Side-chain changes in a minibinder against a bacterial anti-sigma factor antagonist

The target was a bacterial anti-sigma factor antagonist with the sequence: MMEHTLEFEERQEGTVTVLMLKGSLDAATAPNLKRHSDVLSNASKSQLVVDLGGLTLIDSSGVGALVGLGKRVRSANGDLRFARPNGQPAEIFKLLRLDRAFEVFDTLDDAVKKFSARG

The starting minibinder had the sequence: SSEIREAAEAYFDGDIDEYEALVRLMRIFGMDPEEKGLSEEAFESGEPPEGFEELLEHLEEELSSEDDELAEVIRNIFRLLYRELEARRRRRQ

Folding the sequences together gives this model.
């Protein structure tokens, strides 16, 4: 049986929190992301980058979870950005026009640096 | 369109799943989920309900006048869900 897995790692880059995703973000794993995001502190949500570099697959449930995270971050007066979509997830982000709702960066360094330059 | 946004936000927040979101959206547009063959069992088996394309047309019409980035995402997520269900159906044929 093939298992859908999602791993994530959180780290700090100065005042910016980086949440790195690895694996698949789909109906089977979206609840794990939602549970993790529910316990993020307001400080972590102030300047948050979701790094998609290790993400190999995303479906409609996965997009819903990311949009939900973005909504919760904005309700806490924070800012969510995405970095390094590639492969299938990049195609989905383009298809759904997620770049109209969120800032999306090709590199993690740019996503982090532009937060710091403003802030 | 506040009812549409409430259903979508409940879905984004993980309070309801795709099936329940479709049920709520159908009812908002006056579509009877039972008449369209929508049941939890049919949905889990990969059967897109009758009228899913009609539902997408309603969403497009109701949300097309809104210049809100979330409205575009709402429209597009359910289009993607439709494609996912269609792909599952084709694998069975």
């Amino acid at each position: 049986m093939m298992e859908h897995t999602l791993e994530f790692e959180e780290r700090q880059e100065g005042t910016v929190t980086v949440l790195m995703l690895k694996g698949s973000l789909d109906a089977a794993t979206a609840p794990n992301l939602k549970r993790h995001s529910d316990v993020l502190s307001n400080a972590s949500k102030s300047q948050l980058v979701v790094d998609l570099g290790g993400l190999t697959l995303i479906d409609s449930s996965g997009v819903g979870a990311l949009v939900g995270l973005g909504k919760r971050v904005r309700s806490a007066n924070g800012d969510l950005r995405f970095a390094r979509p590639n492969g299938q997830p990049a195609e989905i982000f383009k298809l759904l026009r997620l770049d109209r709702a969120f800032e999306v960066f090709d590199t993690l360094d740019d996503a982090v640096k532009k937060f710091s330059a403003r802030g | 369109s506040s009812e549409i946004r409430e259903a979508a936000e409940a879905y984004f927040d993980g309070d309801i799943d795709e099936y329940e979101a479709l049920v709520r959206l159908m009812r908002i547009f006056g579509m009877d989920p039972e008449e369209k063959g929508l049941s939890e069992e049919a949905f889990e088996s990969g059967e897109p309900p009758e009228g899913f394309e009609e539902l997408l047309e309603h969403l497009e019409e109701e949300l097309s006048s809104e210049d809100d980035e979330l409205a575009e995402v709402i429209r597009n997520i359910f289009r993607l869900l439709y494609r996912e269900l269609e792909a599952r159906r084709r694998r069975r044929q």

All structures and all shifts in binding described here came from computation, and none was measured.

The first mutant made two changes, N76Y and I77Q, in helix 5 of the starting binder, the initial baseline. N76 had rested against target L96 and hydrogen-bonded to its backbone, while I77 had touched target V63. In this binder, the pair greatly reduced predicted binding. No reliable bound structure emerged, although placing a polar glutamine against valine may have been costly.

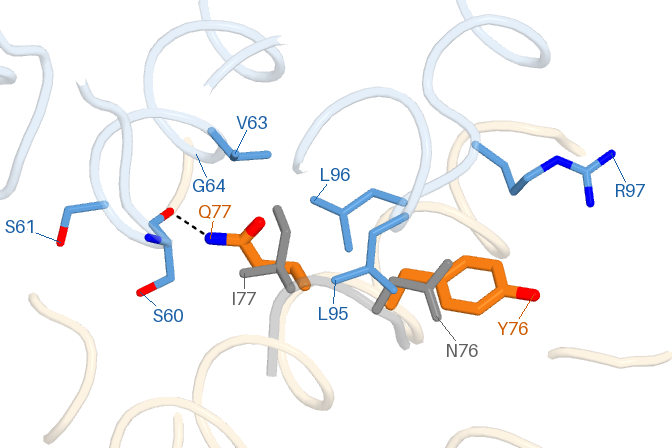
Binder changes N76Y and I77Q near target V63 and L96, with old side chains in gray, new ones in orange and target residues in blue. These views use one predicted model apiece and draw its polar contacts as dashes; the text follows the consensus of the predictions, so the two can differ.

The next mutant combined L55F in helix 4 with L70W in helix 5. L55 had made no persistent target contact, and L70 had only grazed target V67. When both were introduced, the modelled complex was much tighter, and this became the baseline. Neither new ring contacted the target steadily, but binder Y11, F12 and E18 gained contacts with target G64, K71 and S60, respectively, while binder E9 left K71. The larger side chains may have adjusted how the binder sat.

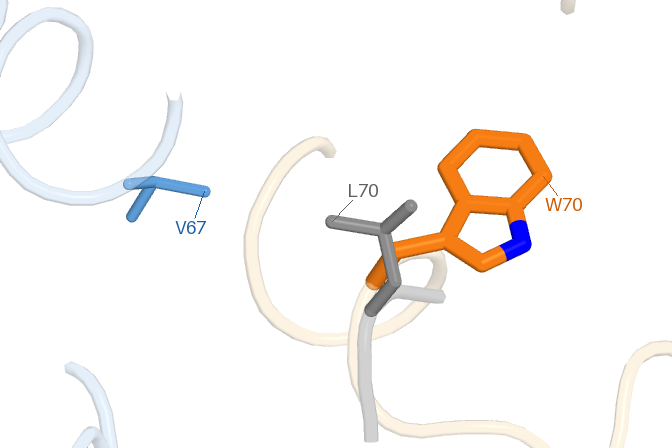
Binder change L70W beside target V67.

E9D shortened the now disengaged glutamate in helix 1, and V73I enlarged a helix 5 valine lying against target V67 and L98. Once they were introduced, the design became a tighter binder in the prediction, and both were kept. D9 formed a salt bridge with target K71, and I73 added target A101 to the valine's contacts. Either could have contributed.

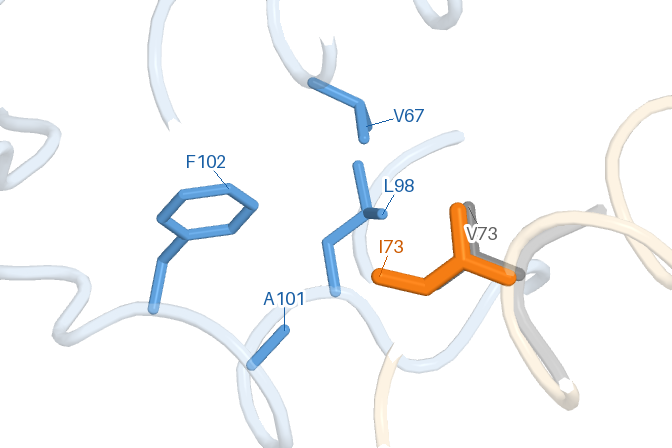
Binder change V73I among target V67, L98, A101 and F102.

N76T and L80H altered the asparagine bonded to target L96 and a helix 5 leucine nestled against target S60, I92 and L96. There was reason to expect far weaker binding from this pair, so the baseline stood. The mutant could not be placed confidently on the target; histidine plausibly suited the largely nonpolar patch poorly.

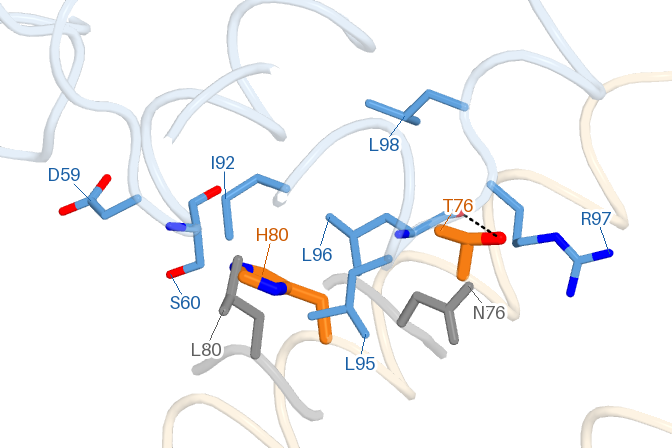
Binder changes N76T and L80H near target S60, I92 and L96.

L22K replaced a helix 2 leucine that had no lasting target contact. The binder bearing it was predicted to engage the target far less tightly than the baseline did, and was discarded. No dependable complex was obtained, perhaps because the charged lysine disturbed the binder's own packing.

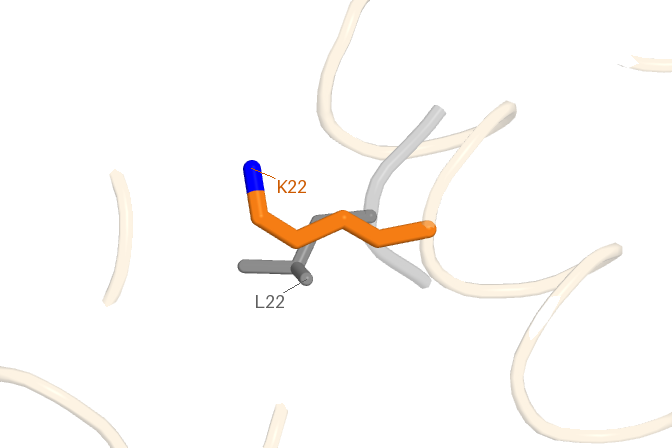
Binder change L22K, with no target residue close enough to draw.

E18D in helix 2 was paired with L80I. E18 had hydrogen-bonded to target S60 and S61, and L80 had contacted target S60, I92 and L96. In this binder, the changes sharply reduced computed binding and were dropped. I80 kept the leucine's partners and added target L95, but D18 merely brushed the serines. The shorter acid may have reached them less well, though the branching of isoleucine could also have mattered.

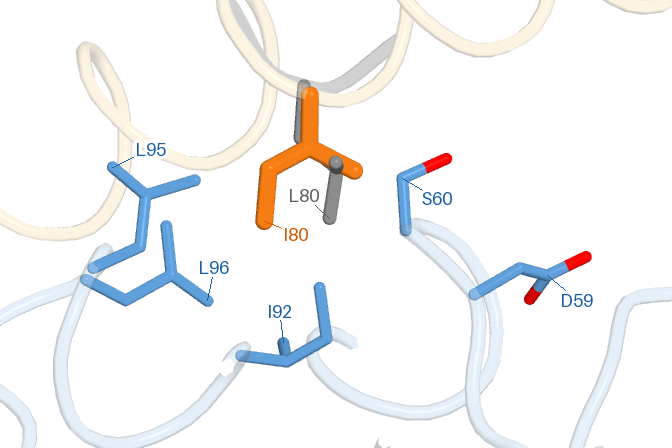
Binder change L80I near target S60, I92, L95 and L96.

D9M and E72Q replaced acids in helices 1 and 5 that had formed salt bridges with target K71 and R100, respectively. When they were introduced, the predicted complex was about as tight as before, and the baseline stayed. M9 lay against K71, Q72 had no regular partner, and a backbone hydrogen bond between binder D13 and target K34 disappeared. Neither bridge seemed essential, although methionine packing may have compensated.

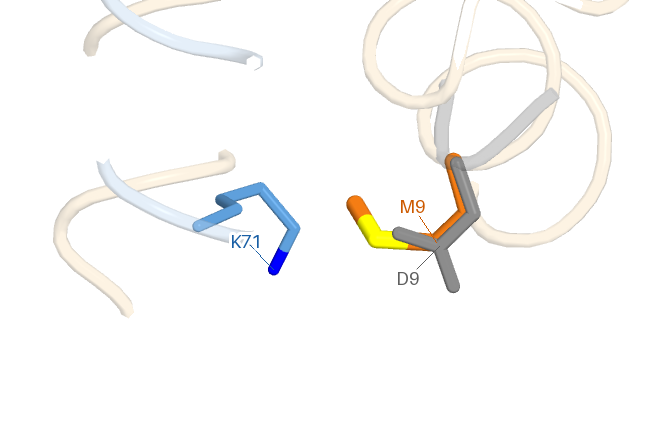
Binder change D9M beside target K71.

Another mutant joined E18D to E72Y, altering the glutamates that held target S60 and S61 on one side and R100 on the other. With both in place, the design became a weaker binder in the model and was set aside. Y72 leaned on target R97 and R100, D18 bonded only to S61, and binder D13 lost target K34. Weakened contact with S60, common to both E18D mutants, was a plausible cause.

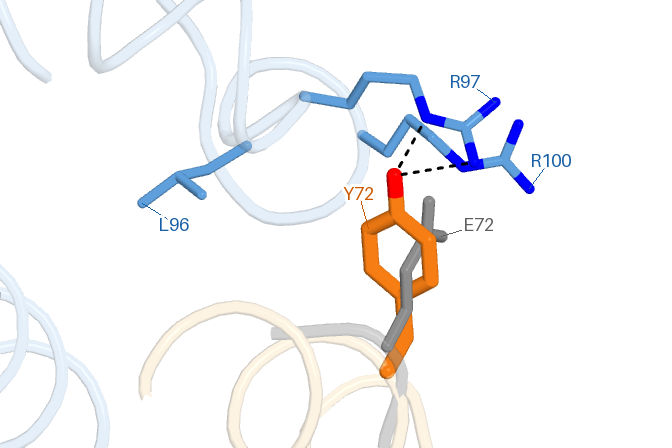
Binder change E72Y near target L96, R97 and R100.

S64E added a charge at a helix 4 position without a stable target partner. There was reason to expect that it left binding essentially unchanged, and it was not adopted. E64 likewise found no partner, which probably explained the result.

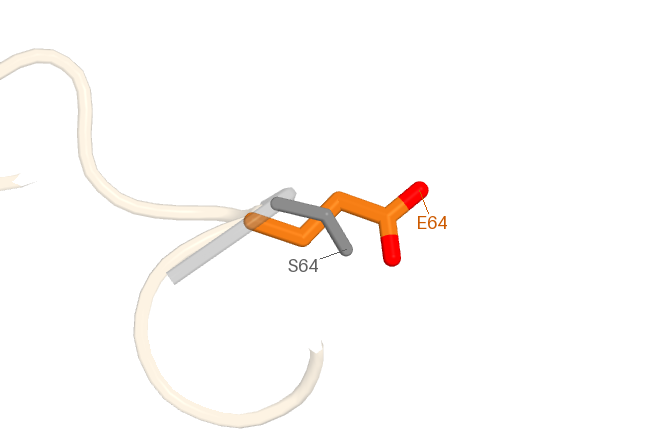
Binder change S64E, with no target residue within drawing range.

E84K reversed a charge in helix 5. E84 had hydrogen-bonded to the side chain and backbone of target S60 while lying close to the similarly charged target D59. The binder bearing E84K engaged the target far less tightly in the prediction than the baseline, which was retained. K84 made a salt bridge with D59 but lost S60, suggesting that the hydrogen bonds outweighed the charge pairing.

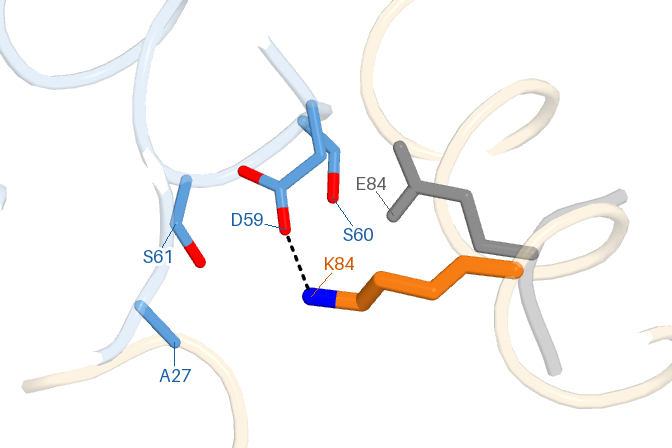
Binder change E84K near target D59, S60 and S61.

E72D shortened the acid paired with target R100. In this binder, it did not appreciably alter predicted binding and was not kept. D72 scarcely reached R100, and binder D13 again lost target K34, so both interactions appeared dispensable.

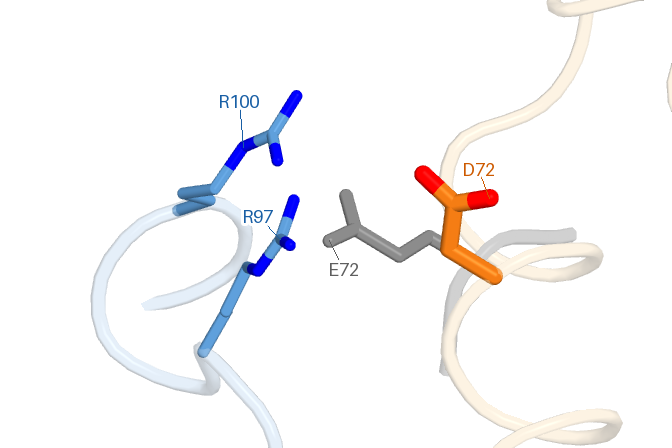
Binder change E72D near target R97 and R100.

N76W put a large ring in place of the asparagine bonded to the backbone of target L96. When it was introduced, the modelled complex was about equally tight, leaving the baseline in place. W76 gave up the hydrogen bond but lay against target L95 and L96, so nonpolar contact may have offset the loss.

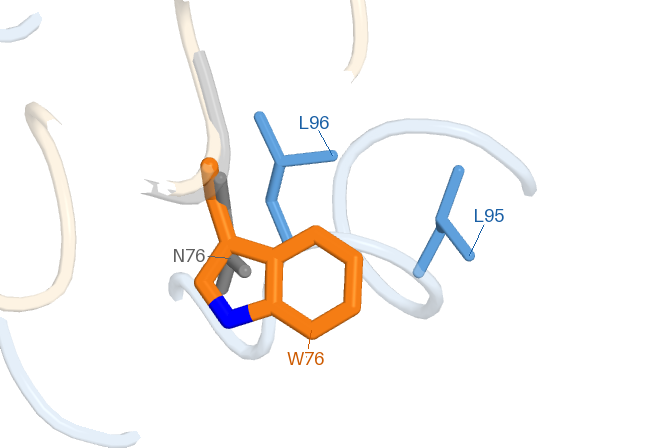
Binder change N76W beside target L95 and L96.

E84L removed the carboxylate that sat near target D59 and bonded to target S60. Once it was introduced, the design was predicted to be a much weaker binder and was rejected. L84 hardly met either residue, and binder D13 lost target K34. As with lysine, relieving repulsion apparently could not repay the lost bonds to S60.

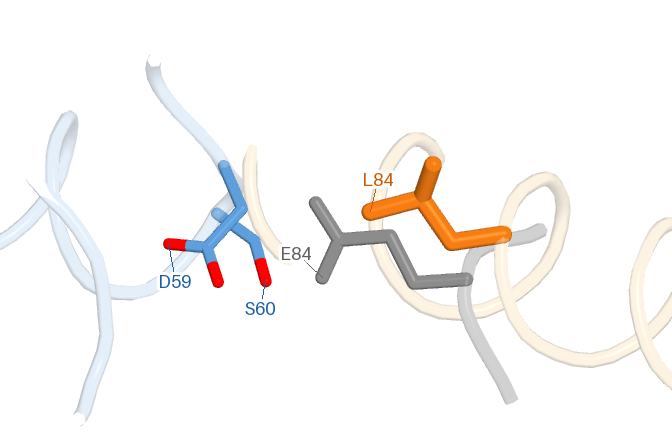
Binder change E84L beside target D59 and S60.

R75L replaced a helix 5 arginine with no sustained target contact. There was reason to expect that it made binding stronger, and the mutant became the baseline. L75 also stayed off the target, and binder F12 lost its contact with target G64, so the contacts did not explain the gain.

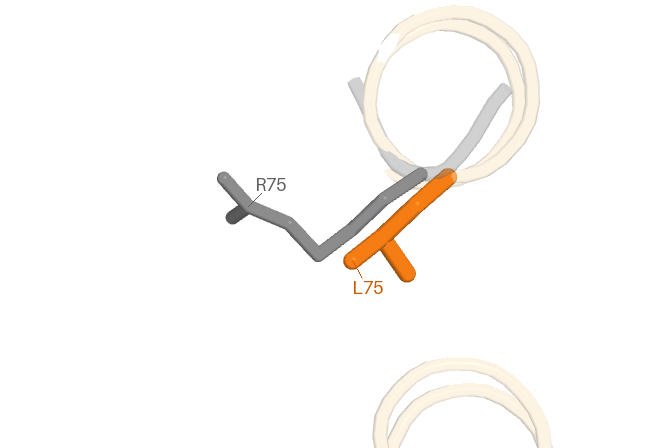
Binder change R75L, with no target residue near enough to show.

D15E in a loop and I74L in helix 5 were conservative changes at positions lacking steady target partners. The binder bearing them was expected to engage the target about as tightly as the baseline did, and neither was carried forward. Consistent with this, both new residues remained uninvolved in the interface.

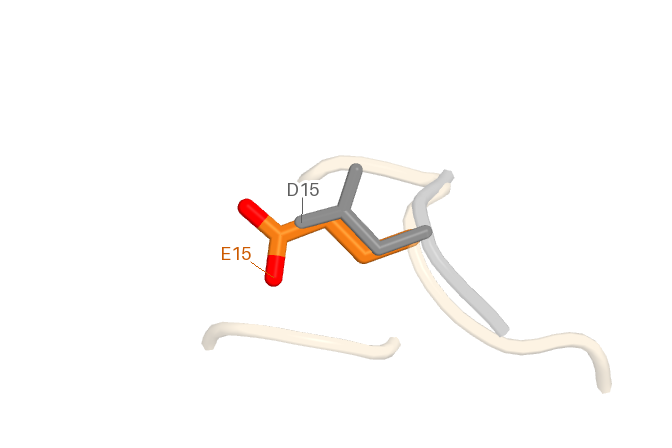
Binder change D15E, with no target residue close enough to appear.

S45A removed a helix 3 hydroxyl that had no regular contact with the target. In this binder, it left computed binding about the same, and the baseline held. A45 was no more engaged than the serine had been.

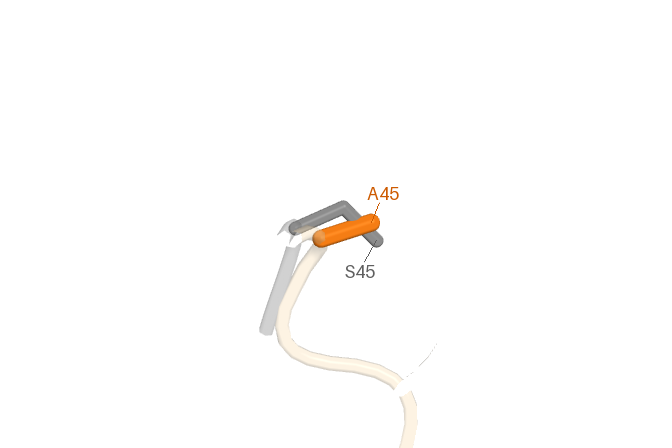
Binder change S45A, with no target residue in drawing range.

N76E and I77F altered the neighbours that touched target L96 and V63, respectively. When they were introduced, the predicted complex was far weaker, and both were discarded. E76 still touched L96 but lacked the backbone bond, and F77 met target S60 instead of V63. Binder F12 shifted from target G68 to G64, and binder E18 stopped packing against S60. The new ring may have crowded the serine site.

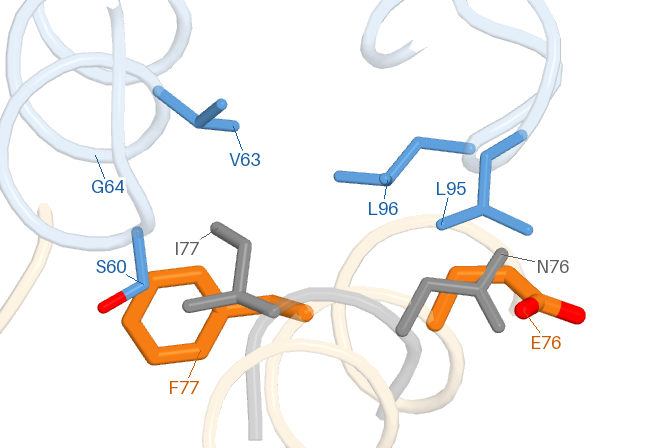
Binder changes N76E and I77F near target S60, V63 and L96.

E72S and I77L replaced the binder's partners for target R100 and V63. With these changes, the design became a weaker binder in the model, and the baseline remained. S72 had no consistent contact, L77 moved from V63 to target S60, and binder F12 regained target G64. Since position 72 had tolerated glutamine and aspartate, the loss of isoleucine's fit was the likelier cause.

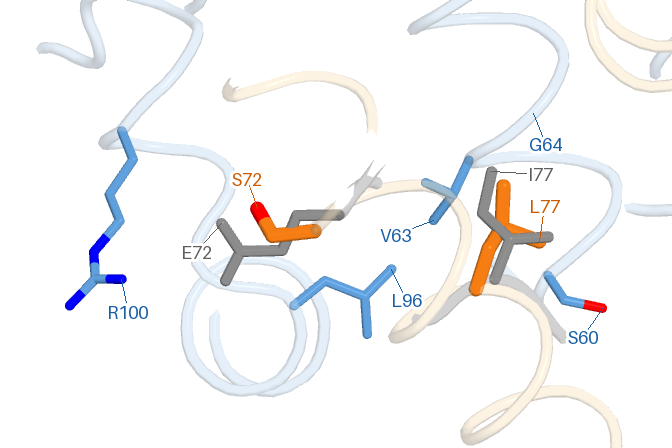
Binder changes E72S and I77L near target S60, V63 and R100.

The best design overall carried E9D, L55F, L70W, V73I and R75L, and was predicted to bind far more tightly than the start. Its sequence was: SSEIREAADAYFDGDIDEYEALVRLMRIFGMDPEEKGLSEEAFESGEPPEGFEEFLEHLEEELSSEDDEWAEIILNIFRLLYRELEARRRRRQ

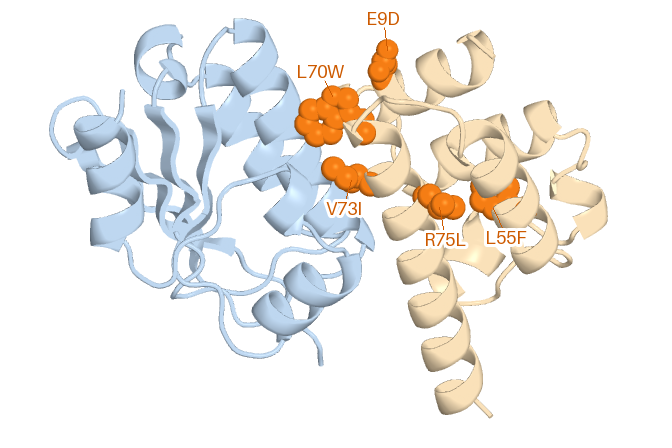
The final complex, with the target in pale blue, the binder in pale orange and side chains differing from the start as orange spheres.

Taken together, the predictions favored glutamates at binder positions 18 and 84, both hydrogen-bonded to target S60, with E18 also reaching S61. They favored nonpolar side chains across the adjoining surface: binder Y11 on target G64, F12 on V67, G68 and K71, I73 on V67, I77 on V63, and L80 on I92 and L96. In the confidently modelled final complex, binder W70 also lay against target V67, K71, R74 and F102, although its effect was never separated from that of F55.

Binder D9, E69 and E72 paired with target K71, R74 and R100, but positions 9 and 72 tolerated losing their charge, and position 76 accepted tryptophan as well as asparagine. The predictions argued most directly against lysine or leucine at binder position 84 and lysine at position 22. On the less certain evidence of paired changes, they also disfavored shortening E18 or altering the shape or polarity of I77 and L80.